The starting design was a nanobody modeled against glucose-inhibited division protein B from Halomonas. It sat across a patch of the target's strands and adjoining loops, with its CDR3 loop supplying much of the contact.

Target sequence: MVVLALLALTACSDREEKVRQATLAVLVNQAEQLDGSRVATQGVVRHFEDPLHYWIEDEDLNRVEIFPHERIAPHLGETVRVVGVFEYSSAEGRRVTLESVEPIKTP

Starting nanobody: EVQLVESGGGLVQAGGSLRLSCAASGRNLSFYDFGWFRQAPGKERTFVARIYSDGSTTYYADSVKGRFTISRDNAKNTVYLQMNSLKPEDTAIYYCAAPDVRYVRHDNTYWGQGTQVTVSS

All structures and binding effects here were computed, and none has been checked by experiment. Numbering runs sequentially along each chain rather than following an antibody scheme.

The nanobody's Val101 and Val104 lay against an aromatic patch formed by target Phe48, His53 and Trp55. Around it were salt bridges: nanobody Asp33 with target Arg46, nanobody Arg50 with target Glu57, and nanobody Asp107 with target Arg63 and Arg94. Each round made substitutions in the running best, initially this design, and was judged against it.

Round 1 tried His106Pro + Asn108Leu in CDR3, where the histidine grazed target Ser90 and Ala91 and the asparagine grazed target Arg63. The pair was predicted to destabilize the complex severely. No reliable binding pose emerged, perhaps because these peripheral residues helped shape the loop.

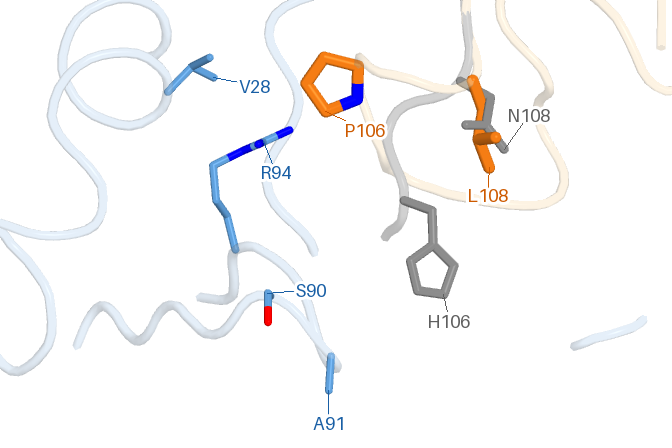
His106Pro + Asn108Leu overlaid on the earlier pose, with old side chains in gray, new ones in orange, and target residues including Ser90, Ala91 and Arg94 in blue. The close-ups each come from a single predicted structure, whose polar contacts are dashed; the discussion ignores those that don't recur across predictions.

Round 2 made Arg50Ser + Tyr52Asn in CDR2. The arginine paired with target Glu57 and hydrogen-bonded to the backbone of target Asp58, while the tyrosine rested on target Arg46. Strong destabilization was predicted, and the nanobody could not be placed with confidence. The shorter side chains probably could not reach those partners.

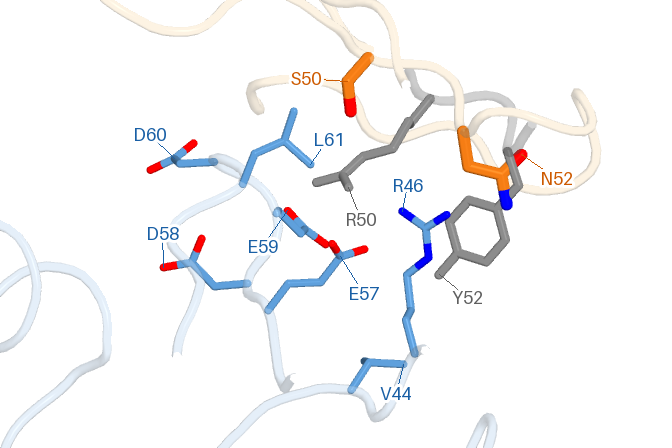
Arg50Ser + Tyr52Asn near target Arg46, Glu57 and Asp58.

Round 3 introduced Arg102Lys at a CDR3 position lying against target Phe48 and Pro51. It was predicted to stabilize the complex and became part of the running best. Lysine kept both contacts and added a backbone hydrogen bond to target His53. Its slimmer tip may have fitted this surface better while preserving the charge.

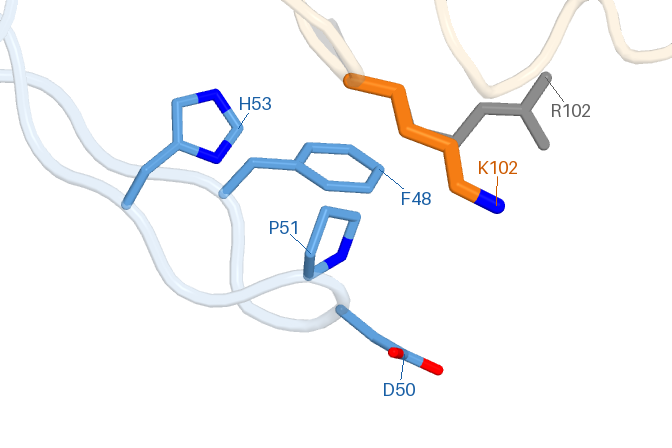
Arg102Lys beside target Phe48, Pro51 and His53.

Round 4 combined Ser53Glu + Val101Phe. The CDR2 serine skimmed target Phe48, and the CDR3 valine nestled against target Phe48 and Trp55, its backbone bonded to target His53. The prediction was a much less stable complex, with no dependable pose. A phenyl ring may have crowded the aromatic patch, though the new charge could also have been responsible.

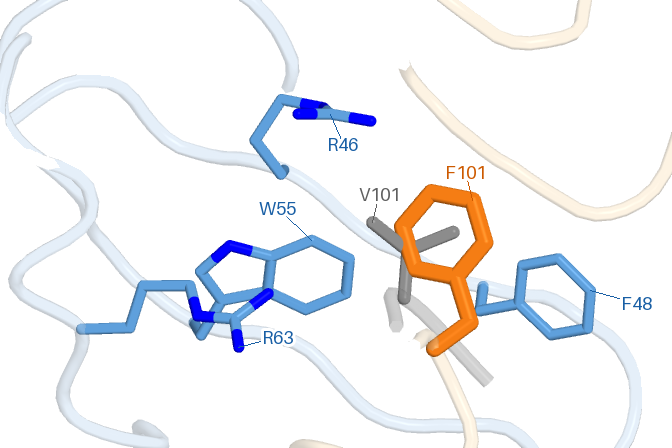
Val101Phe overlaid on the earlier pose, near target Phe48 and Trp55.

Round 5 tested Tyr52Trp, enlarging the ring that rested on target Arg46. This was predicted to destabilize the complex. Tryptophan still lay on the arginine, and nanobody Trp111 gained contact with target Leu61, so the contacts alone did not explain the loss.

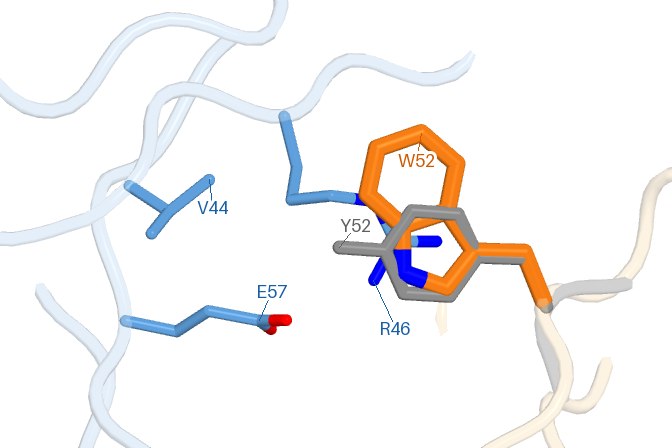
Tyr52Trp beside target Val44, Arg46 and Glu57.

Round 6 brought Asp33Glu + Arg105Ala. The CDR1 aspartate bridged to target Arg46, and the CDR3 arginine leaned on target Glu92. Together they were predicted to destabilize the complex. Glutamate kept the bridge, while alanine only brushed target Glu65, Glu92 and Gly93. Either altered bridge geometry or the loss of a positive charge beside acidic residues could have mattered.

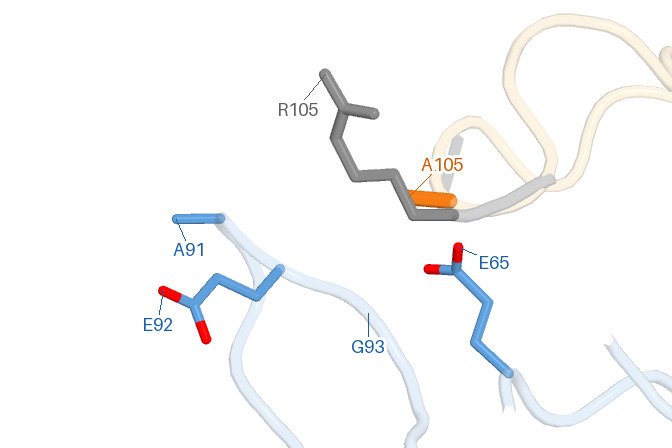
Arg105Ala near target Glu65, Glu92 and Gly93.

Round 7 tried Asp33Leu + Val104Ile, changing the partner of target Arg46 and the valine set against target His53, Trp55 and Arg63. The modeled complex was greatly destabilized and had no trustworthy pose. Leucine could not form a salt bridge, and isoleucine may have been too bulky, but their effects were not separated.

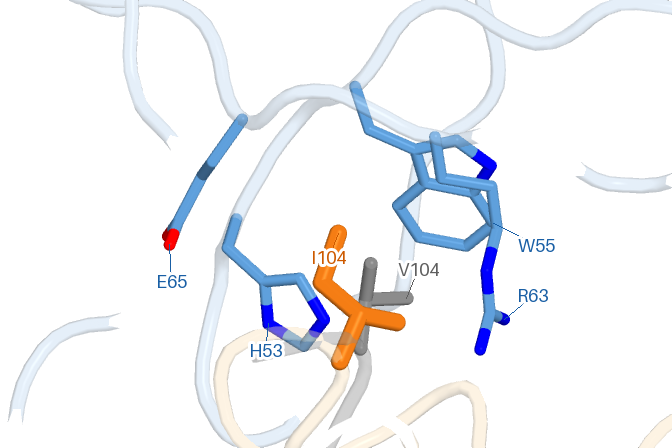
Val104Ile among target His53, Trp55, Arg63 and Glu65.

Round 8 made Arg50Ala alone, at the residue that engaged target Glu57 and Asp58. It was predicted to destabilize the complex sharply, leaving no convincing pose. The arginine's salt bridge and hydrogen bond apparently outweighed any repulsion from nearby target Arg46.

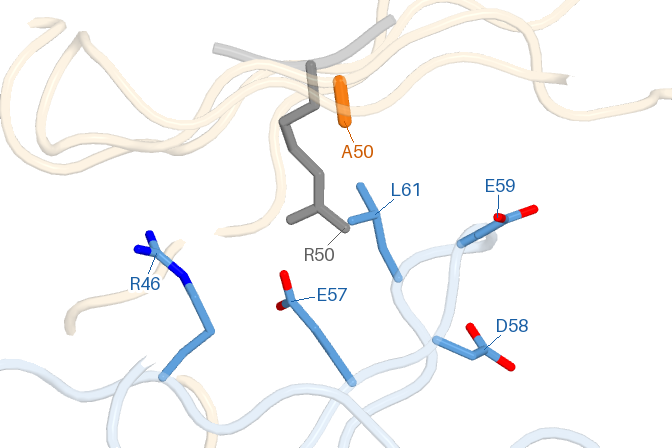
Arg50Ala near target Arg46, Glu57 and Asp58.

Round 9 paired Pro99Tyr + Asp107Thr in CDR3. The proline touched target Leu61, and the aspartate bridged to target Arg63 and Arg94. A large loss of stability was predicted, and the pose became uncertain. Removing the charge and replacing a compact, rigid residue were both plausible causes.

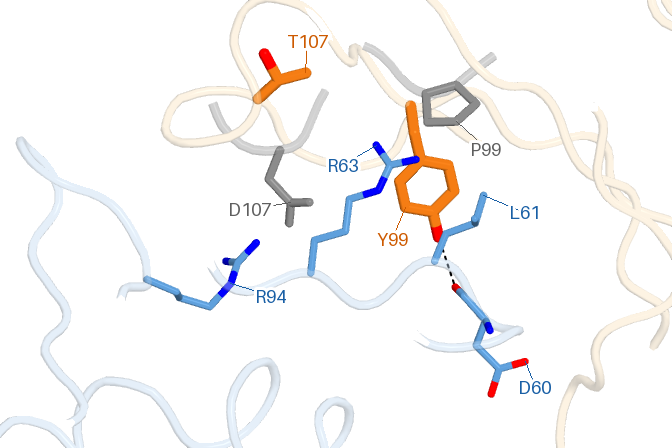
Pro99Tyr + Asp107Thr near target Leu61, Arg63 and Arg94.

Round 10 tested Tyr52Gln + Asn108Asp, at positions that rested on target Arg46 and grazed target Arg63, respectively. The pair was predicted to destabilize the complex strongly. Both contacts persisted and offered little explanation, although flexible glutamine may have covered the arginine less well than a flat ring.

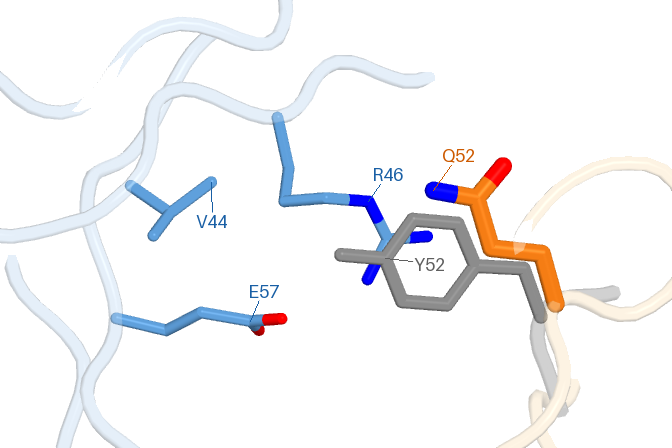
Tyr52Gln beside target Val44, Arg46 and Glu57.

Round 11 introduced Asp100Tyr + Asp107Ser in CDR3. The first aspartate made a backbone hydrogen bond to target Arg63, and the second paired with target Arg63 and Arg94. Predicted stability fell steeply. The backbone bond survived and nanobody Val104 gained one to target His53, but serine scarcely reached the arginines. Stripping two negative charges from this basic area was the likely cost.

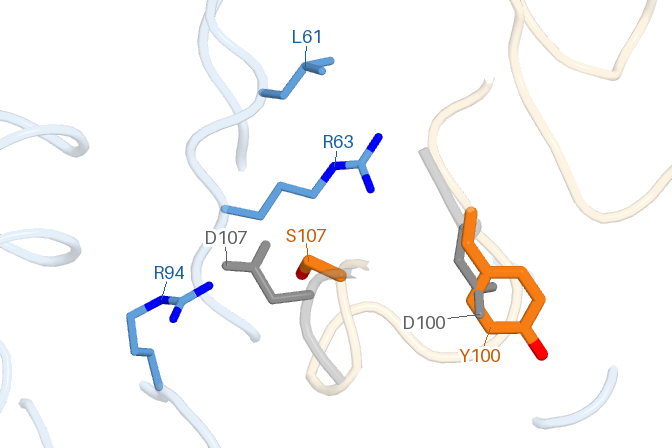
Asp100Tyr + Asp107Ser near target Leu61, Arg63 and Arg94.

Round 12 made Tyr52Asp + Thr109Met, replacing the ring on target Arg46 and a CDR3 threonine in light contact with target Leu61 and Arg63. This was predicted to destabilize the complex heavily. Yet aspartate formed a salt bridge with target Arg46, and methionine settled on target Leu61. The new contacts may not have repaid the loss of the ring.

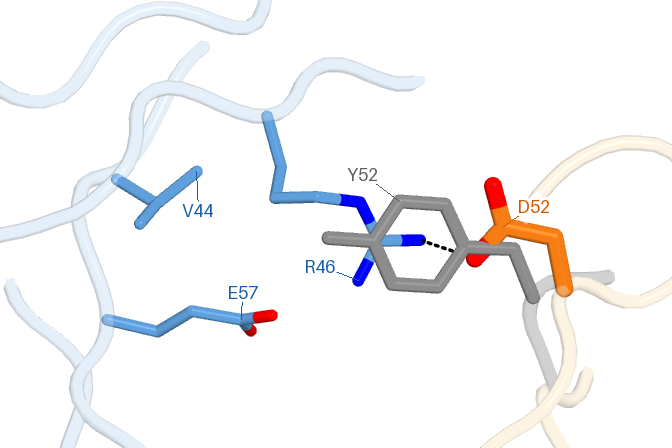
Tyr52Asp beside target Val44, Arg46 and Glu57.

Round 13 isolated Asp33Glu, at the aspartate that paired with target Arg46 close to target Glu57. It was predicted to destabilize the complex. The bridge held and the like-charge approach to target Glu57 disappeared, but nanobody Asp107 lost its bridge to target Arg63. The extra carbon may have nudged the interface out of register.

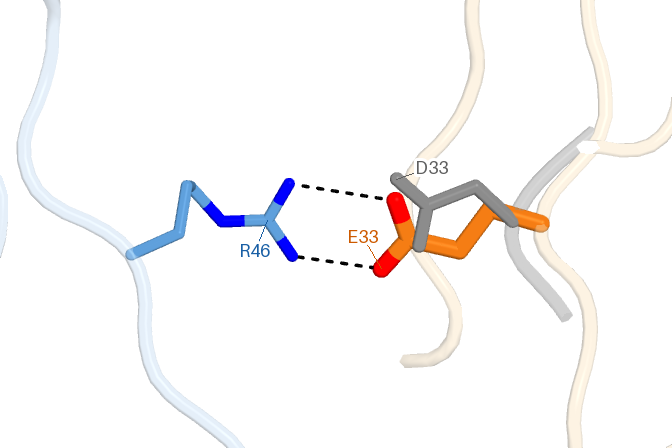
Asp33Glu facing target Arg46.

Round 14 tried Ser53Val, where the serine skimmed target Phe48. Predicted stability was essentially unchanged, and the substitution was not kept. Valine found no lasting contact, as might be expected at the rim. Nanobody Lys102 lost its backbone bond to target His53, suggesting that this bond alone did not explain round 3.

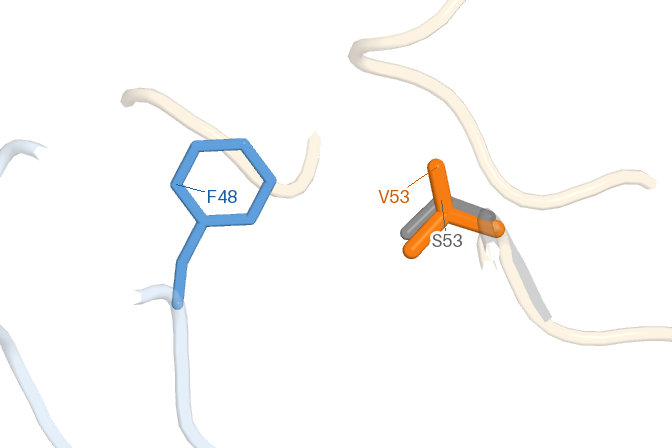
Ser53Val near target Phe48.

Round 15 tested Asp107Gly, at the partner of target Arg63 and Arg94. Severe destabilization was predicted. Glycine made no persistent contact, and new salt bridges from nanobody Arg105 to target Glu65 and Glu92 did not compensate. The missing carboxylate was the likely cause, perhaps compounded by a looser loop.

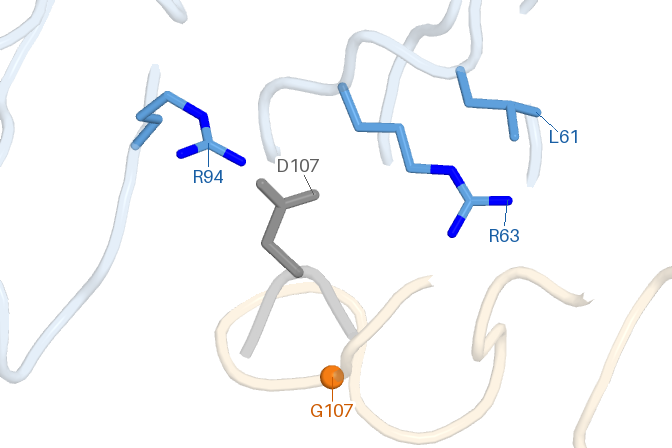
Asp107Gly near target Leu61, Arg63 and Arg94.

Round 16 made Tyr52Met, again changing the residue on target Arg46. It was predicted to destabilize the complex. Methionine maintained the contact, but probably offered the arginine's flat guanidinium group a poorer surface than tyrosine did.

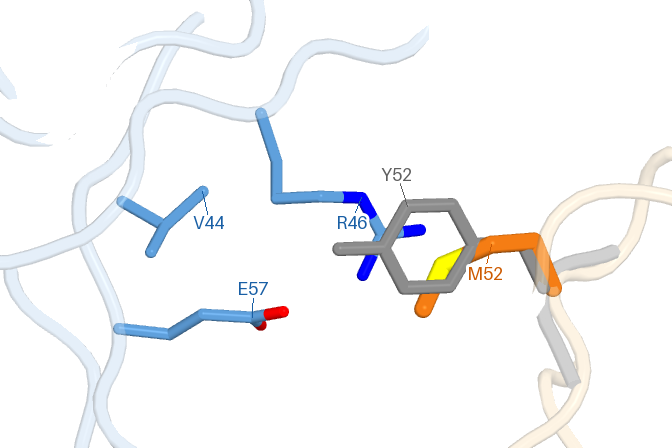
Tyr52Met beside target Val44, Arg46 and Glu57.

Round 17 combined Tyr59Ser + Tyr103Glu. The first tyrosine, in CDR2, had no consistent target contact, and the second, in CDR3, lay on target Pro51. The pair was predicted to stabilize the complex and joined Lys102 in the running best. Serine also made no lasting contact, and glutamate only brushed target His53 and Arg63.

Elsewhere, nanobody Arg50 gained a hydrogen bond to the backbone of target Glu59, nanobody Val104 reached target Glu65, and nanobody Arg105 formed a salt bridge with target Glu92. Nanobody Asp107 lost its bridge to target Arg63. The benefit may have come from this resettling, and neither substitution could be credited alone.

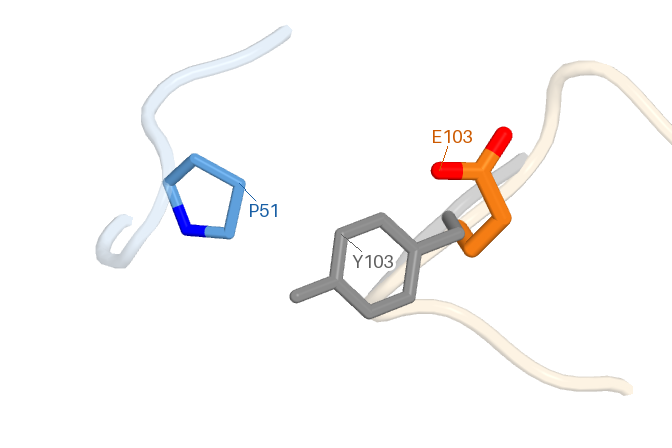
Tyr103Glu near target Pro51.

Round 18 introduced Asp33Asn at the partner of target Arg46. It was predicted to destabilize the complex greatly, and no reliable pose remained. Asparagine has nearly the shape of aspartate, so the result pointed to a need for the charge itself.

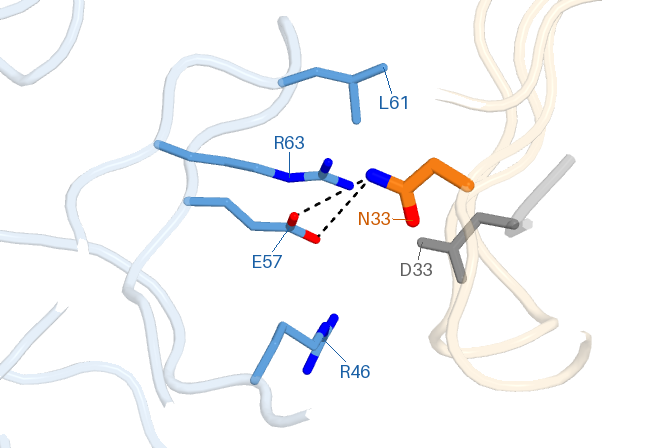
Asp33Asn near target Arg46 and Glu57.

Round 19 tried Val104Leu + Asp107Glu. The valine now touched target His53, Trp55, Arg63 and Glu65, and the aspartate bridged to target Arg94. The pair was predicted to destabilize the complex. Glutamate kept the bridge, but leucine lost target Glu65. Nanobody Arg50 lost its bonds to the target backbone, and nanobody Arg105 traded its salt bridge for contacts with target Ala91 and Gly93. The longer side chains may have shifted the fit.

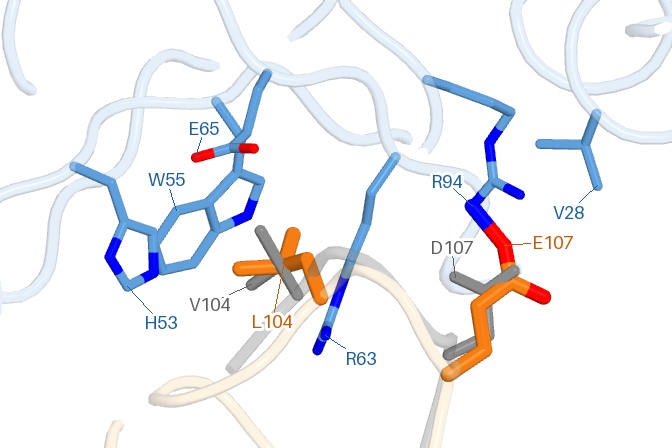
Val104Leu + Asp107Glu among target His53, Trp55, Arg63, Glu65 and Arg94.

The best design overall carried Tyr59Ser + Arg102Lys + Tyr103Glu. It had a confidently modeled interface and was predicted to form a more stable complex than the starting nanobody.

Final nanobody: EVQLVESGGGLVQAGGSLRLSCAASGRNLSFYDFGWFRQAPGKERTFVARIYSDGSTTSYADSVKGRFTISRDNAKNTVYLQMNSLKPEDTAIYYCAAPDVKEVRHDNTYWGQGTQVTVSS

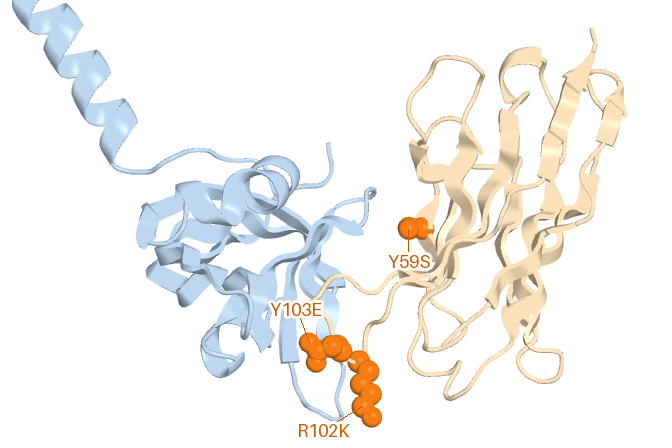
The final complex, with the target in pale blue, the nanobody in pale orange, and the side chains changed by Tyr59Ser + Arg102Lys + Tyr103Glu as orange spheres.

Against this target, the predictions favored a binder with precisely placed charges: Asp33 facing target Arg46, Arg50 reaching target Glu57 and the neighboring backbone, and Asp107 facing target Arg94. They also preferred tyrosine at binder position 52, over tryptophan or methionine, to cover target Arg46. In CDR3, the best model kept compact valines at 101 and 104 against the target's aromatic patch, although their replacements were tested only alongside other substitutions. Lysine was favored at binder position 102, and Ser59 and Glu103 were favored as a pair.

The predictions argued against neutralizing the charges at binder positions 33, 50 and 107, or lengthening side chains that already fitted. An added salt bridge was not enough to improve predicted binding when an established anchor was given up with it.